# Fitting an antibody to a Chryseobacterium NTF2 family protein

How can a binder cover a hydrophobic surface while accommodating the charged groups beside it? Burying nonpolar side chains is generally favorable, but a charge that loses its water needs a new partner. Our target, a nuclear transport factor 2 family protein from Chryseobacterium, presents both kinds of chemistry at one site.

Target sequence: MKNADTIMIKSVFADNAILQTITKSDVVKTEKLQNFLSSFSKLSKNDADEKIKFEAINIDGNLASVFTPYEFYYKGKFSHCGANSFQLVKQNNVWKIQYLIDTRRTNCNK

Starting antibody Fv: VH: EVQLVESGGGLVQPGGSLRLSCAASGFRLLVASIHWVRQAPGKGLEWVAYIFLLFSLQSYADSVKGRFTISADTSKNTAYLQMNSLRAEDTAVYYCARARFSLFLLTYLDYWGQGTLVTVSS VL: DIQMTQSPSSLSASVGDRVTITCRASQSIYSKLAWYQQKPGKAPKLLIYSASSLQSGVPSRFSGSGSGTDFTLTISSLQPEDFATYYCQQYYSLPYTFGQGTKVEIK

The two are predicted to dock like this:
């Protein structure tokens, strides 16, 4: 556990950041940042690993859009895959995550 | 393919300055972190500094704080290590290495450059 | 800072031998441990991340195990190209720290 790690990860999100997931039933669920950070701290301690690639990176001034297909592993075992869609904003010369939405699925053979 | 190429090493007197460059190809520097790791002759590996440009995160080893500055230029896809007030104990091969973007922020170093030698001697 | 202690500092082995190198962290780093191989005059090369995950392109004779404070790198059947120095490294917190290295030499 490390309060410094939680403080560091919180610092990359805008104060009013929106976090969402598109579920199997095509329902969009919104998650509060505090809940995400709590879950993230636990995952960090439990051998969570995320393998991502950068399929698209677009920058226009203080706006960036980053699209990353990913695979997620828990305790060395494949868990799920999907893609992250990040909208980043530059505020006071620092990039922050303003919006993050992802998909999750277990059928990852393409 | 991912490549990192360091340059800018050389011989410098104590108290002098050098700027090292780490030119990246095969990935966007913006979405990775770049670490500098050095190795004194015949010695092990010592972490020096990192930059995670996307989030303006930077940190330095205590041995170089206040003397070294890490920066990056996204238009050139290049990271830099400005080394001031150099000392004999800074003599080393300096490697730049990539850590992939992760929301865990701190990850392993999956690709390394060939290194550039810095010699600080009178 | 988290100290990483490798054992042994060096070892001599023959082609085909099973080689085991250990690494101990001064506090729990969970599984945030990497192993690197370095040959003379070359940069380090990543072998293992997350304590036990094999990097793409690394031969399956390399394996890693452990969590918490105690970690092991194993080479199941040593090959001529495996004579090198091996480093463990924690990436749990800054500063990143490395073990002092283990030199694997031809017997």
């Amino acid at each position: 556990m490390k309060n410094a790690d939680t403080i560091m990860i919180k610092s990359v999100f805008a104060d009013n950041a929106i976090l969402q997931t598109i579920t199997k039933s095509d329902v969009v669920k919104t998650e509060k940042l505090q809940n995400f950070l709590s879950s993230f701290s636990k995952l960090s301690k439990n051998d969570a690993d995320e393998k991502i690639k950068f399929e698209a990176i677009n920058i226009d001034g203080n706006l960036a859009s980053v699209f990353t297909p990913y695979e997620f592993y828990y305790k060395g075992k494949f868990s799920h895959c999907g893609a992250n869609s990040f909208q980043l904003v530059k505020q006071n010369n620092v990039w922050k995550i303003q919006y993050l939405i992802d998909t999750r699925r277990t059928n990852c053979n393409k | 393919e991912v490549q990192l190429v360091e340059s800018g090493g050389g011989l410098v007197q104590p108290g002098g300055s050098l700027r090292l460059s780490c030119a990246a190809s095969g990935f966007r520097l913006l979405v990775a972190s770049i670490h500098w790791v050095r190795q004194a002759p015949g010695k092990g590996l010592e972490w020096v500094a990192y930059i995670f440009l996307l989030f303006s995160l930077q940190s330095y080893a205590d041995s170089v704080k206040g003397r070294f500055t890490i920066s990056a230029d996204t238009s050139k896809n290049t990271a830099y290590l400005q080394m001031n007030s150099l000392r004999a104990e800074d003599t080393a091969v300096y490697y730049c290495a990539r850590a992939r973007f992760s929301l865990f922020l701190l990850t392993y170093l999956d690709y390394w450059g060939q290194g550039t030698l810095v010699t600080v001697s009178s | 800072d988290i100290q990483m202690t490798q054992s042994p500092s060096s070892l001599s082995a023959s082609v085909g031998d099973r080689v085991t190198i250990t690494c101990r962290a001064s506090q729990s780093i969970y599984s945030k441990l990497a192993w690197y191989q370095q040959k003379p005059g070359k940069a380090p090369k990543l072998l293992i991340y997350s304590a036990s995950s094999l990097q793409s392109g690394v031969p399956s004779r390399f394996s890693g195990s452990g969590s918490g404070t105690d970690f092991t790198l194993t080479i199941s059947s040593l090959q001529p190209e495996d004579f090198a120095t091996y480093y463990c490294q924690q990436y749990y917190s800054l500063p990143y720290t490395f073990g002092q290295g283990t030199k694997v030499e031809i017997k």

All structures and binding effects here are computed, so treat them as plausible estimates rather than measurements. Binder residues carry H: for the heavy chain or L: for the light chain, and target residues have no prefix. Numbering is sequential along each chain. Each variant is built on the running best, initially the starting Fv.

## Y to F at position L:30

In CDR-L1, L:Y30 rests against K45. In the phenylalanine variant, predicted recognition of the target is intact. The new ring touches K45, N46 and D47, suggesting that the hydroxyl is dispensable. A tie leaves the running best unchanged.

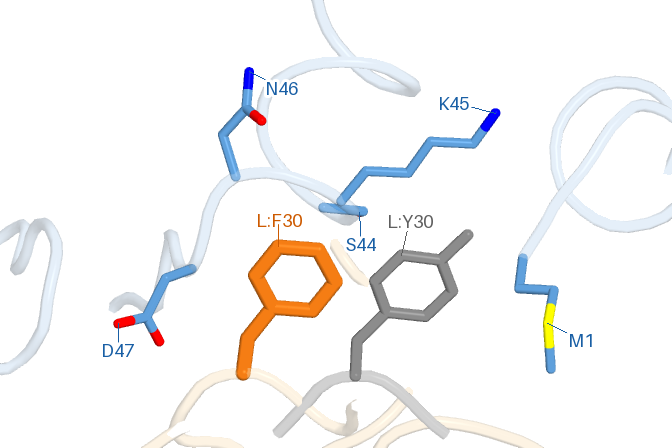
Y to F at position L:30 near K45, N46 and D47, with the old side chain gray, the new one orange and target residues blue. Dashes in these pictures mark polar contacts in a single prediction; only those that persist from model to model count as bonds in the text.

## Y to H at position L:49

The framework residue L:Y49 lies against K51 and hydrogen bonds to it. Histidine yields a binder predicted to grip about as firmly as the running best, and is not kept. It only grazes D49, but a new hydrogen bond from L:K32 to the S44 backbone may compensate.

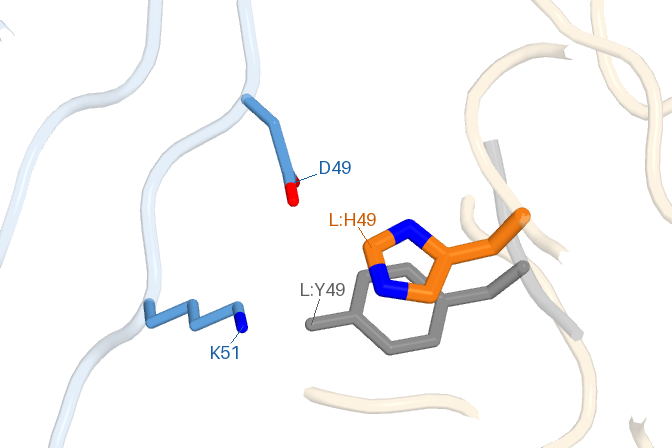
Y to H at position L:49, with D49 and K51.

## L to Y at position H:54, K to R at position L:32

H:L54 in CDR-H2 packs against L88 and W95, while L:K32 brushes S44 and A48. Once both edits are made, the binder is expected to grip far more loosely. No reliable pose emerges, so contacts cannot tell us which larger side chain is responsible.

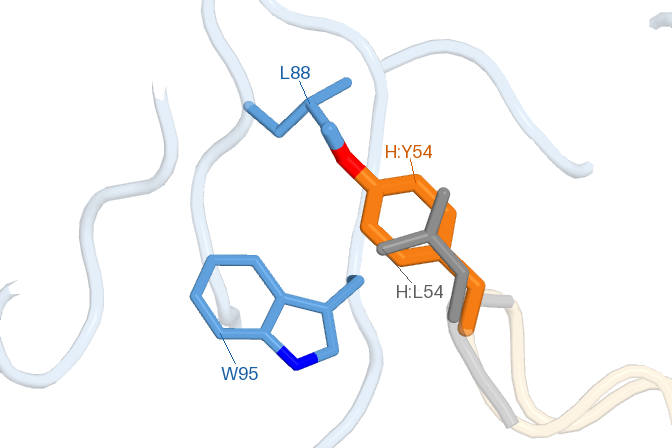
L to Y at position H:54, with L88 and W95.

## R to N at position H:28, L to F at position H:103, Y to S at position L:92

H:R28 touches I57, H:L103 touches I9 and F40, and L:Y92 hydrogen bonds to the M1 backbone. In this variant, modelled recognition is about the same, and the edits are dropped. H:F103 reaches F36, F86 and L100, perhaps offsetting the faded contacts at the other two positions.

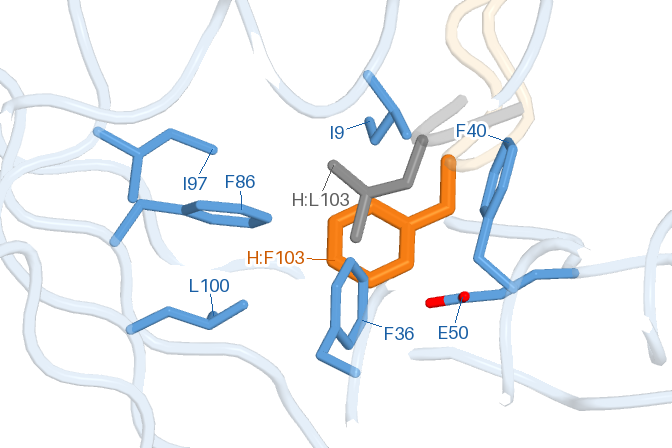
L to F at position H:103, with I9, F36, F40 and F86.

## L to F at position H:105, Y to S at position L:30

H:L105 in CDR-H3 lies on M8, I9 and V12, and L:Y30 on K45. These edits yield a binder predicted to grip more firmly, and it becomes the running best.

The pose shifts. H:F105 settles against F40, A48, D49, E50 and F72, while L:S30 touches D47 and hydrogen bonds to the K45 backbone. H:R100 gains a salt bridge to D49 and a hydrogen bond to the E50 backbone. Aromatic packing and polar pairing plausibly both help, though neither edit is tested alone.

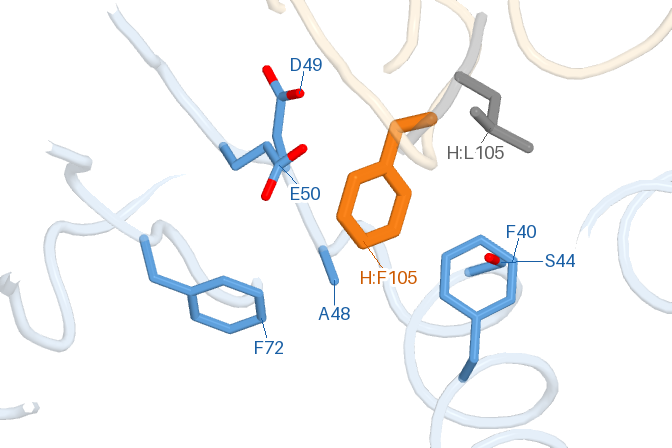
L to F at position H:105 near F40, D49 and F72, with the old binder laid onto the new pose.

## S to D at position L:30, S to K at position L:31

L:S30 bonds to the K45 backbone and touches D47, to which L:S31 hydrogen bonds. Once both serines are replaced, the predicted grip is far looser. The binder cannot be placed with confidence, but repulsion between the new aspartate and D47 is one possible cause.

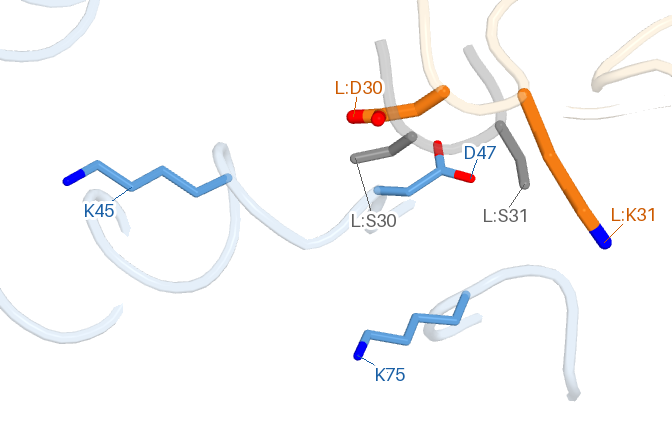
S to D at position L:30 and S to K at position L:31, with K45, D47 and K75.

## F to Y at positions H:55 and H:105, F to W at position H:101

H:F55 contacts V12, W95 and I97, H:F101 contacts I52 and F54, and H:F105 sits by F40 and F72. In this variant, computed recognition is much poorer. The pose moves, H:Y105 finds no lasting contact, and H:R100 loses its bonds to D49 and E50. A hydroxyl may be hard to bury at H:105, although the other edits could also be responsible.

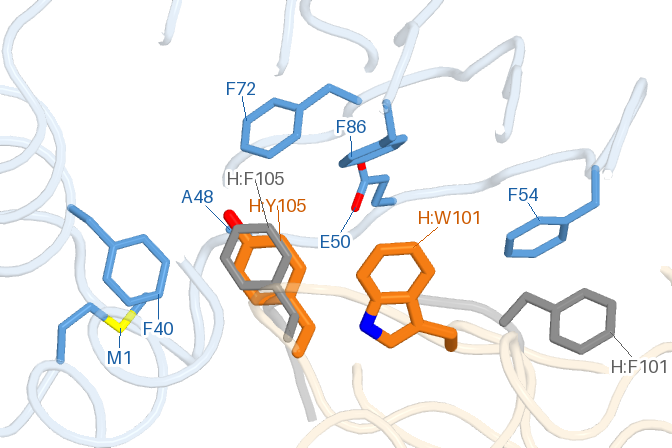
F to Y at position H:105 and F to W at position H:101, with F40, F54, F72 and F86.

## F to Y at position H:101

H:F101 packs against I52 and F54. Tyrosine yields a binder expected to grip more firmly than the running best, and is carried forward. The ring keeps the same partners, while H:S102 and H:L103 lose hydrogen bonds to E50. These contacts do not explain the gain.

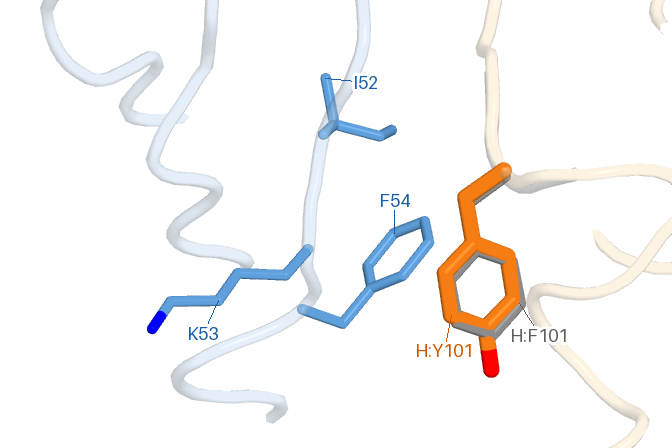
F to Y at position H:101, with I52, K53 and F54.

## R to E at position H:100, Y to L at position H:101, S to G at position L:30

H:R100 pairs with D49 and the E50 backbone, H:Y101 covers I52 and F54, and L:S30 now only skims K45 and D47. Once these edits are made, the modelled grip loosens. H:E100 merely grazes I52, and H:L101 retains only F54. Losing the salt bridge and the ring probably outweighs any relief from removing a positive charge near K51.

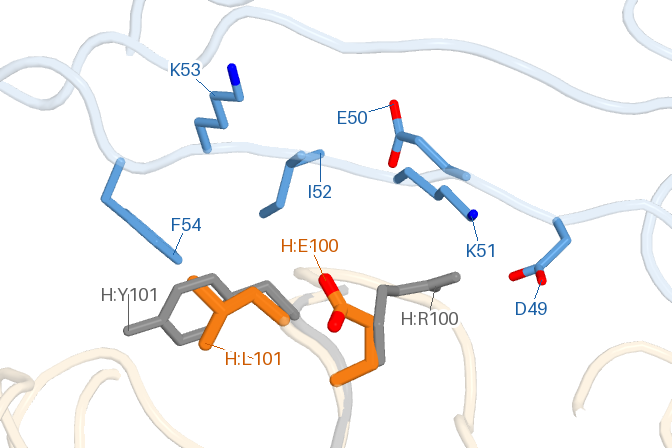
R to E at position H:100 and Y to L at position H:101, with D49, K51, I52 and F54.

## V to L at position H:31, L to V at position H:54, F to M at position H:104

H:V31 touches F54 and I57, H:L54 touches L88 and W95, and H:F104 nestles among I9, F13, F40 and I97. In this variant, predicted recognition is far poorer. H:L31 keeps its partners, but H:V54 misses L88, and H:M104 meets F13, F36 and F40 without I9 or I97. Less complete hydrophobic filling is a likely cause.

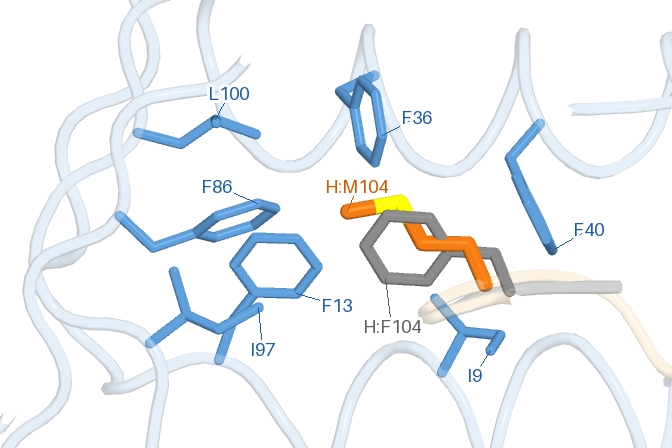
F to M at position H:104, with I9, F13, F36, F40 and I97.

## R to K at position H:100

H:R100 bonds to D49 and the E50 backbone while lying against K51. Lysine yields a binder computed to grip less firmly. It preserves those interactions, and although H:F105 loses touch with D49, the contacts offer no clear explanation. Keeping the charge is apparently not sufficient.

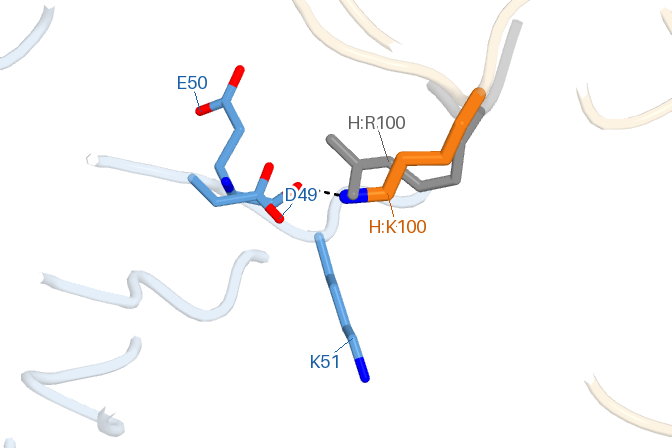
R to K at position H:100, with D49, E50 and K51.

## F to K at position H:55, Y to T at position H:108

H:F55 rests on V12 and I97, and H:Y108 has only a glancing contact with K51. Once both edits are made, the binder is predicted to hold far more loosely. No dependable pose results. Placing a charge against nonpolar side chains is probably costly, though the threonine may contribute.

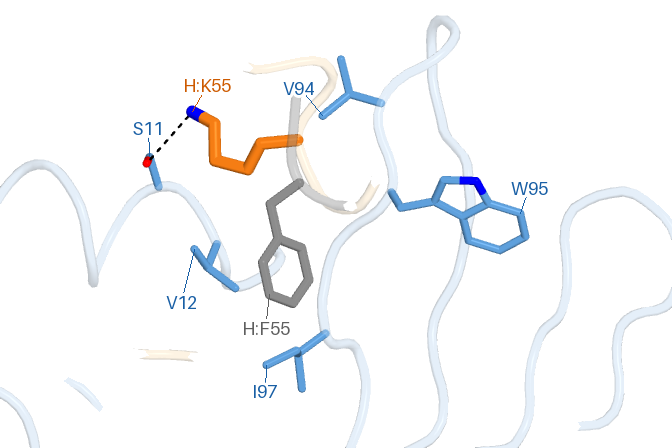
F to K at position H:55, with V12, W95 and I97.

## F to Y at position H:55, S to T at position H:102, Y to N at position L:49

H:F55 covers V12 and I97, H:S102 brushes E50 and I52, and L:Y49 hydrogen bonds to K51. In this variant, modelled recognition is much poorer. Both heavy-chain positions keep their neighbors, but L:N49 disengages and the L:S31 backbone loses its bond to D47. Since histidine earlier gives up the K51 bond without penalty, that loss alone seems an unlikely explanation.

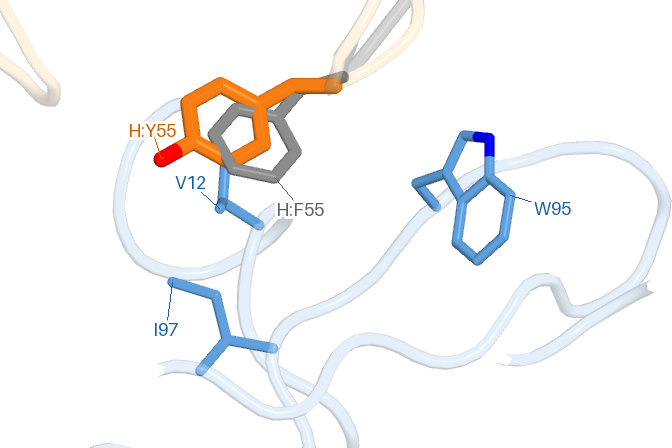
F to Y at position H:55, with V12, W95 and I97.

## R to H at position H:100, T to K at position H:107, S to T at position L:30

H:R100 holds D49 and the E50 backbone but sits near the like charge of K51. H:T107 skims D49, and L:S30 skims K45 and D47. Together the edits yield a binder predicted to grip more firmly, which becomes the running best.

H:H100 makes no persistent contact, and H:K107 takes over the bonds to D49 and the E50 backbone. L:T30 hydrogen bonds to D47, while H:S102 and the backbones of H:L103 and H:F104 bond to E50. Relocating the positive charge may satisfy D49 with less repulsion from K51, but the three effects cannot be separated.

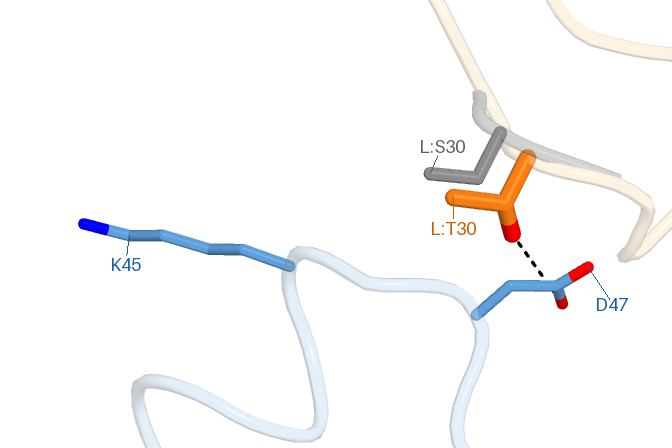
S to T at position L:30, with K45 and D47.

## F to E at position H:104

H:F104 is surrounded by I9, F13, F36, F40 and I97. Once glutamate replaces it, the expected grip is far looser, and no trustworthy pose remains. This single edit probably both removes aromatic packing and asks a nonpolar pocket to accept a charge.

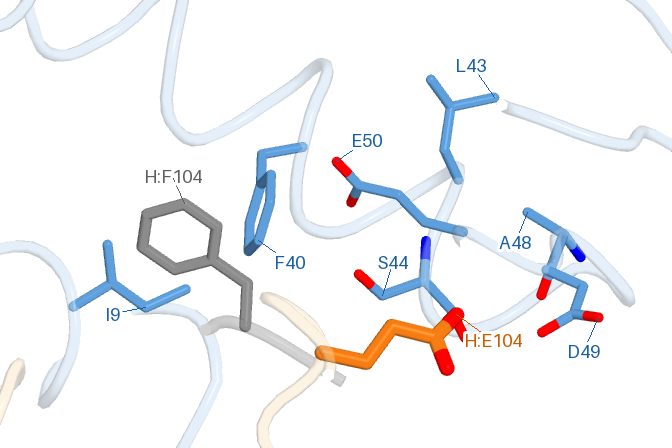
F to E at position H:104, with I9, F40 and E50.

## V to T at position H:31, Y to L at position L:92

H:V31 contacts F54 and I57, while L:Y92 now packs against K2 and hydrogen bonds to it. In this variant, predicted recognition is intact, and the running best stands. Threonine, shaped much like valine, keeps both partners. L:L92 only brushes D5, suggesting that the K2 contact matters little.

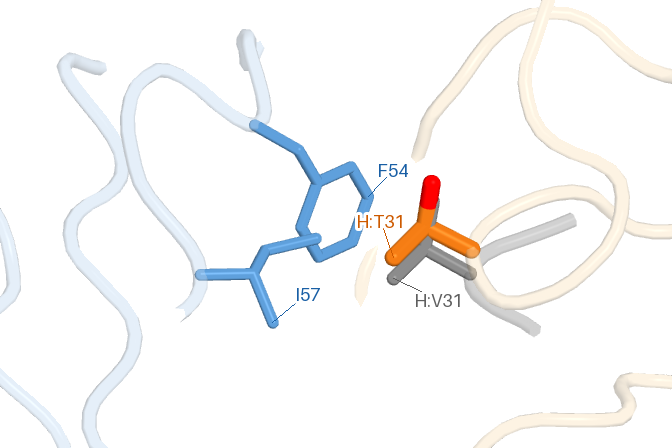
V to T at position H:31, with F54 and I57.

## F to S at position H:105, Y to M at position L:92

H:F105 lies against F40, A48, D49, E50 and F72, and L:Y92 engages K2. These edits yield a binder computed to grip far less firmly. Neither new residue stays in contact, and H:F104 loses F13 and I97. Because the previous variant tolerates losing L:Y92, the missing ring at H:105 is the likelier cause.

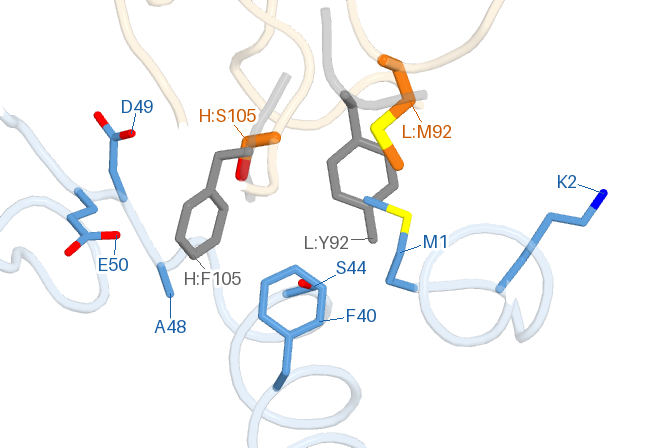
F to S at position H:105 and Y to M at position L:92, with K2, F40, A48 and E50.

## What this target wants from a binder

The overall best design: VH: EVQLVESGGGLVQPGGSLRLSCAASGFRLLVASIHWVRQAPGKGLEWVAYIFLLFSLQSYADSVKGRFTISADTSKNTAYLQMNSLRAEDTAVYYCARAHYSLFFLKYLDYWGQGTLVTVSS VL: DIQMTQSPSSLSASVGDRVTITCRASQSITSKLAWYQQKPGKAPKLLIYSASSLQSGVPSRFSGSGSGTDFTLTISSLQPEDFATYYCQQYYSLPYTFGQGTKVEIK

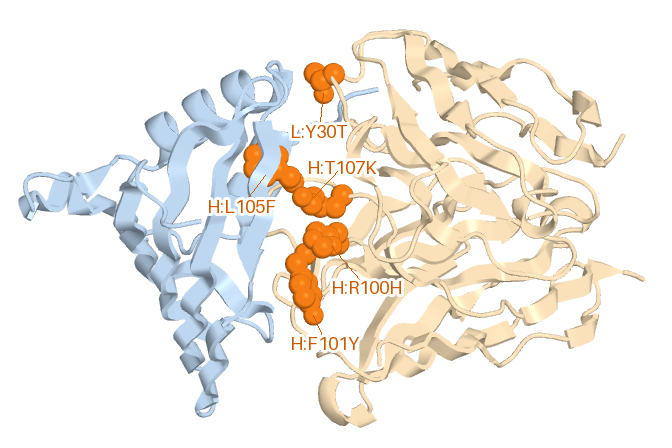
The final complex, with the target pale blue, the binder pale orange and side chains that differ from the start as orange spheres.

This design carries H:H100, H:Y101, H:F105, H:K107 and L:T30, and is predicted to bind far better than the starting Fv.

The predictions favor an aromatic CDR-H3, with phenylalanine at H:104 among I9, F13, F36, F40 and I97, phenylalanine at H:105 against F40 and F72, and tyrosine at H:101 beside F54. H:L54 and H:F55 extend the nonpolar cover over V12, L88 and I97.

For the acidic residues, the favored arrangement is lysine at H:107 for D49, serine and backbone hydrogen bonds for E50, and small hydroxyl side chains at L:30 and L:31 for D47. Position L:92 appears more forgiving.

The predictions argue against a charge in the H:104 pocket. Less directly, since the evidence comes from combined edits, they also disfavor shrinking H:105, adding polarity at H:55 or H:105, and charging the two light-chain positions beside D47.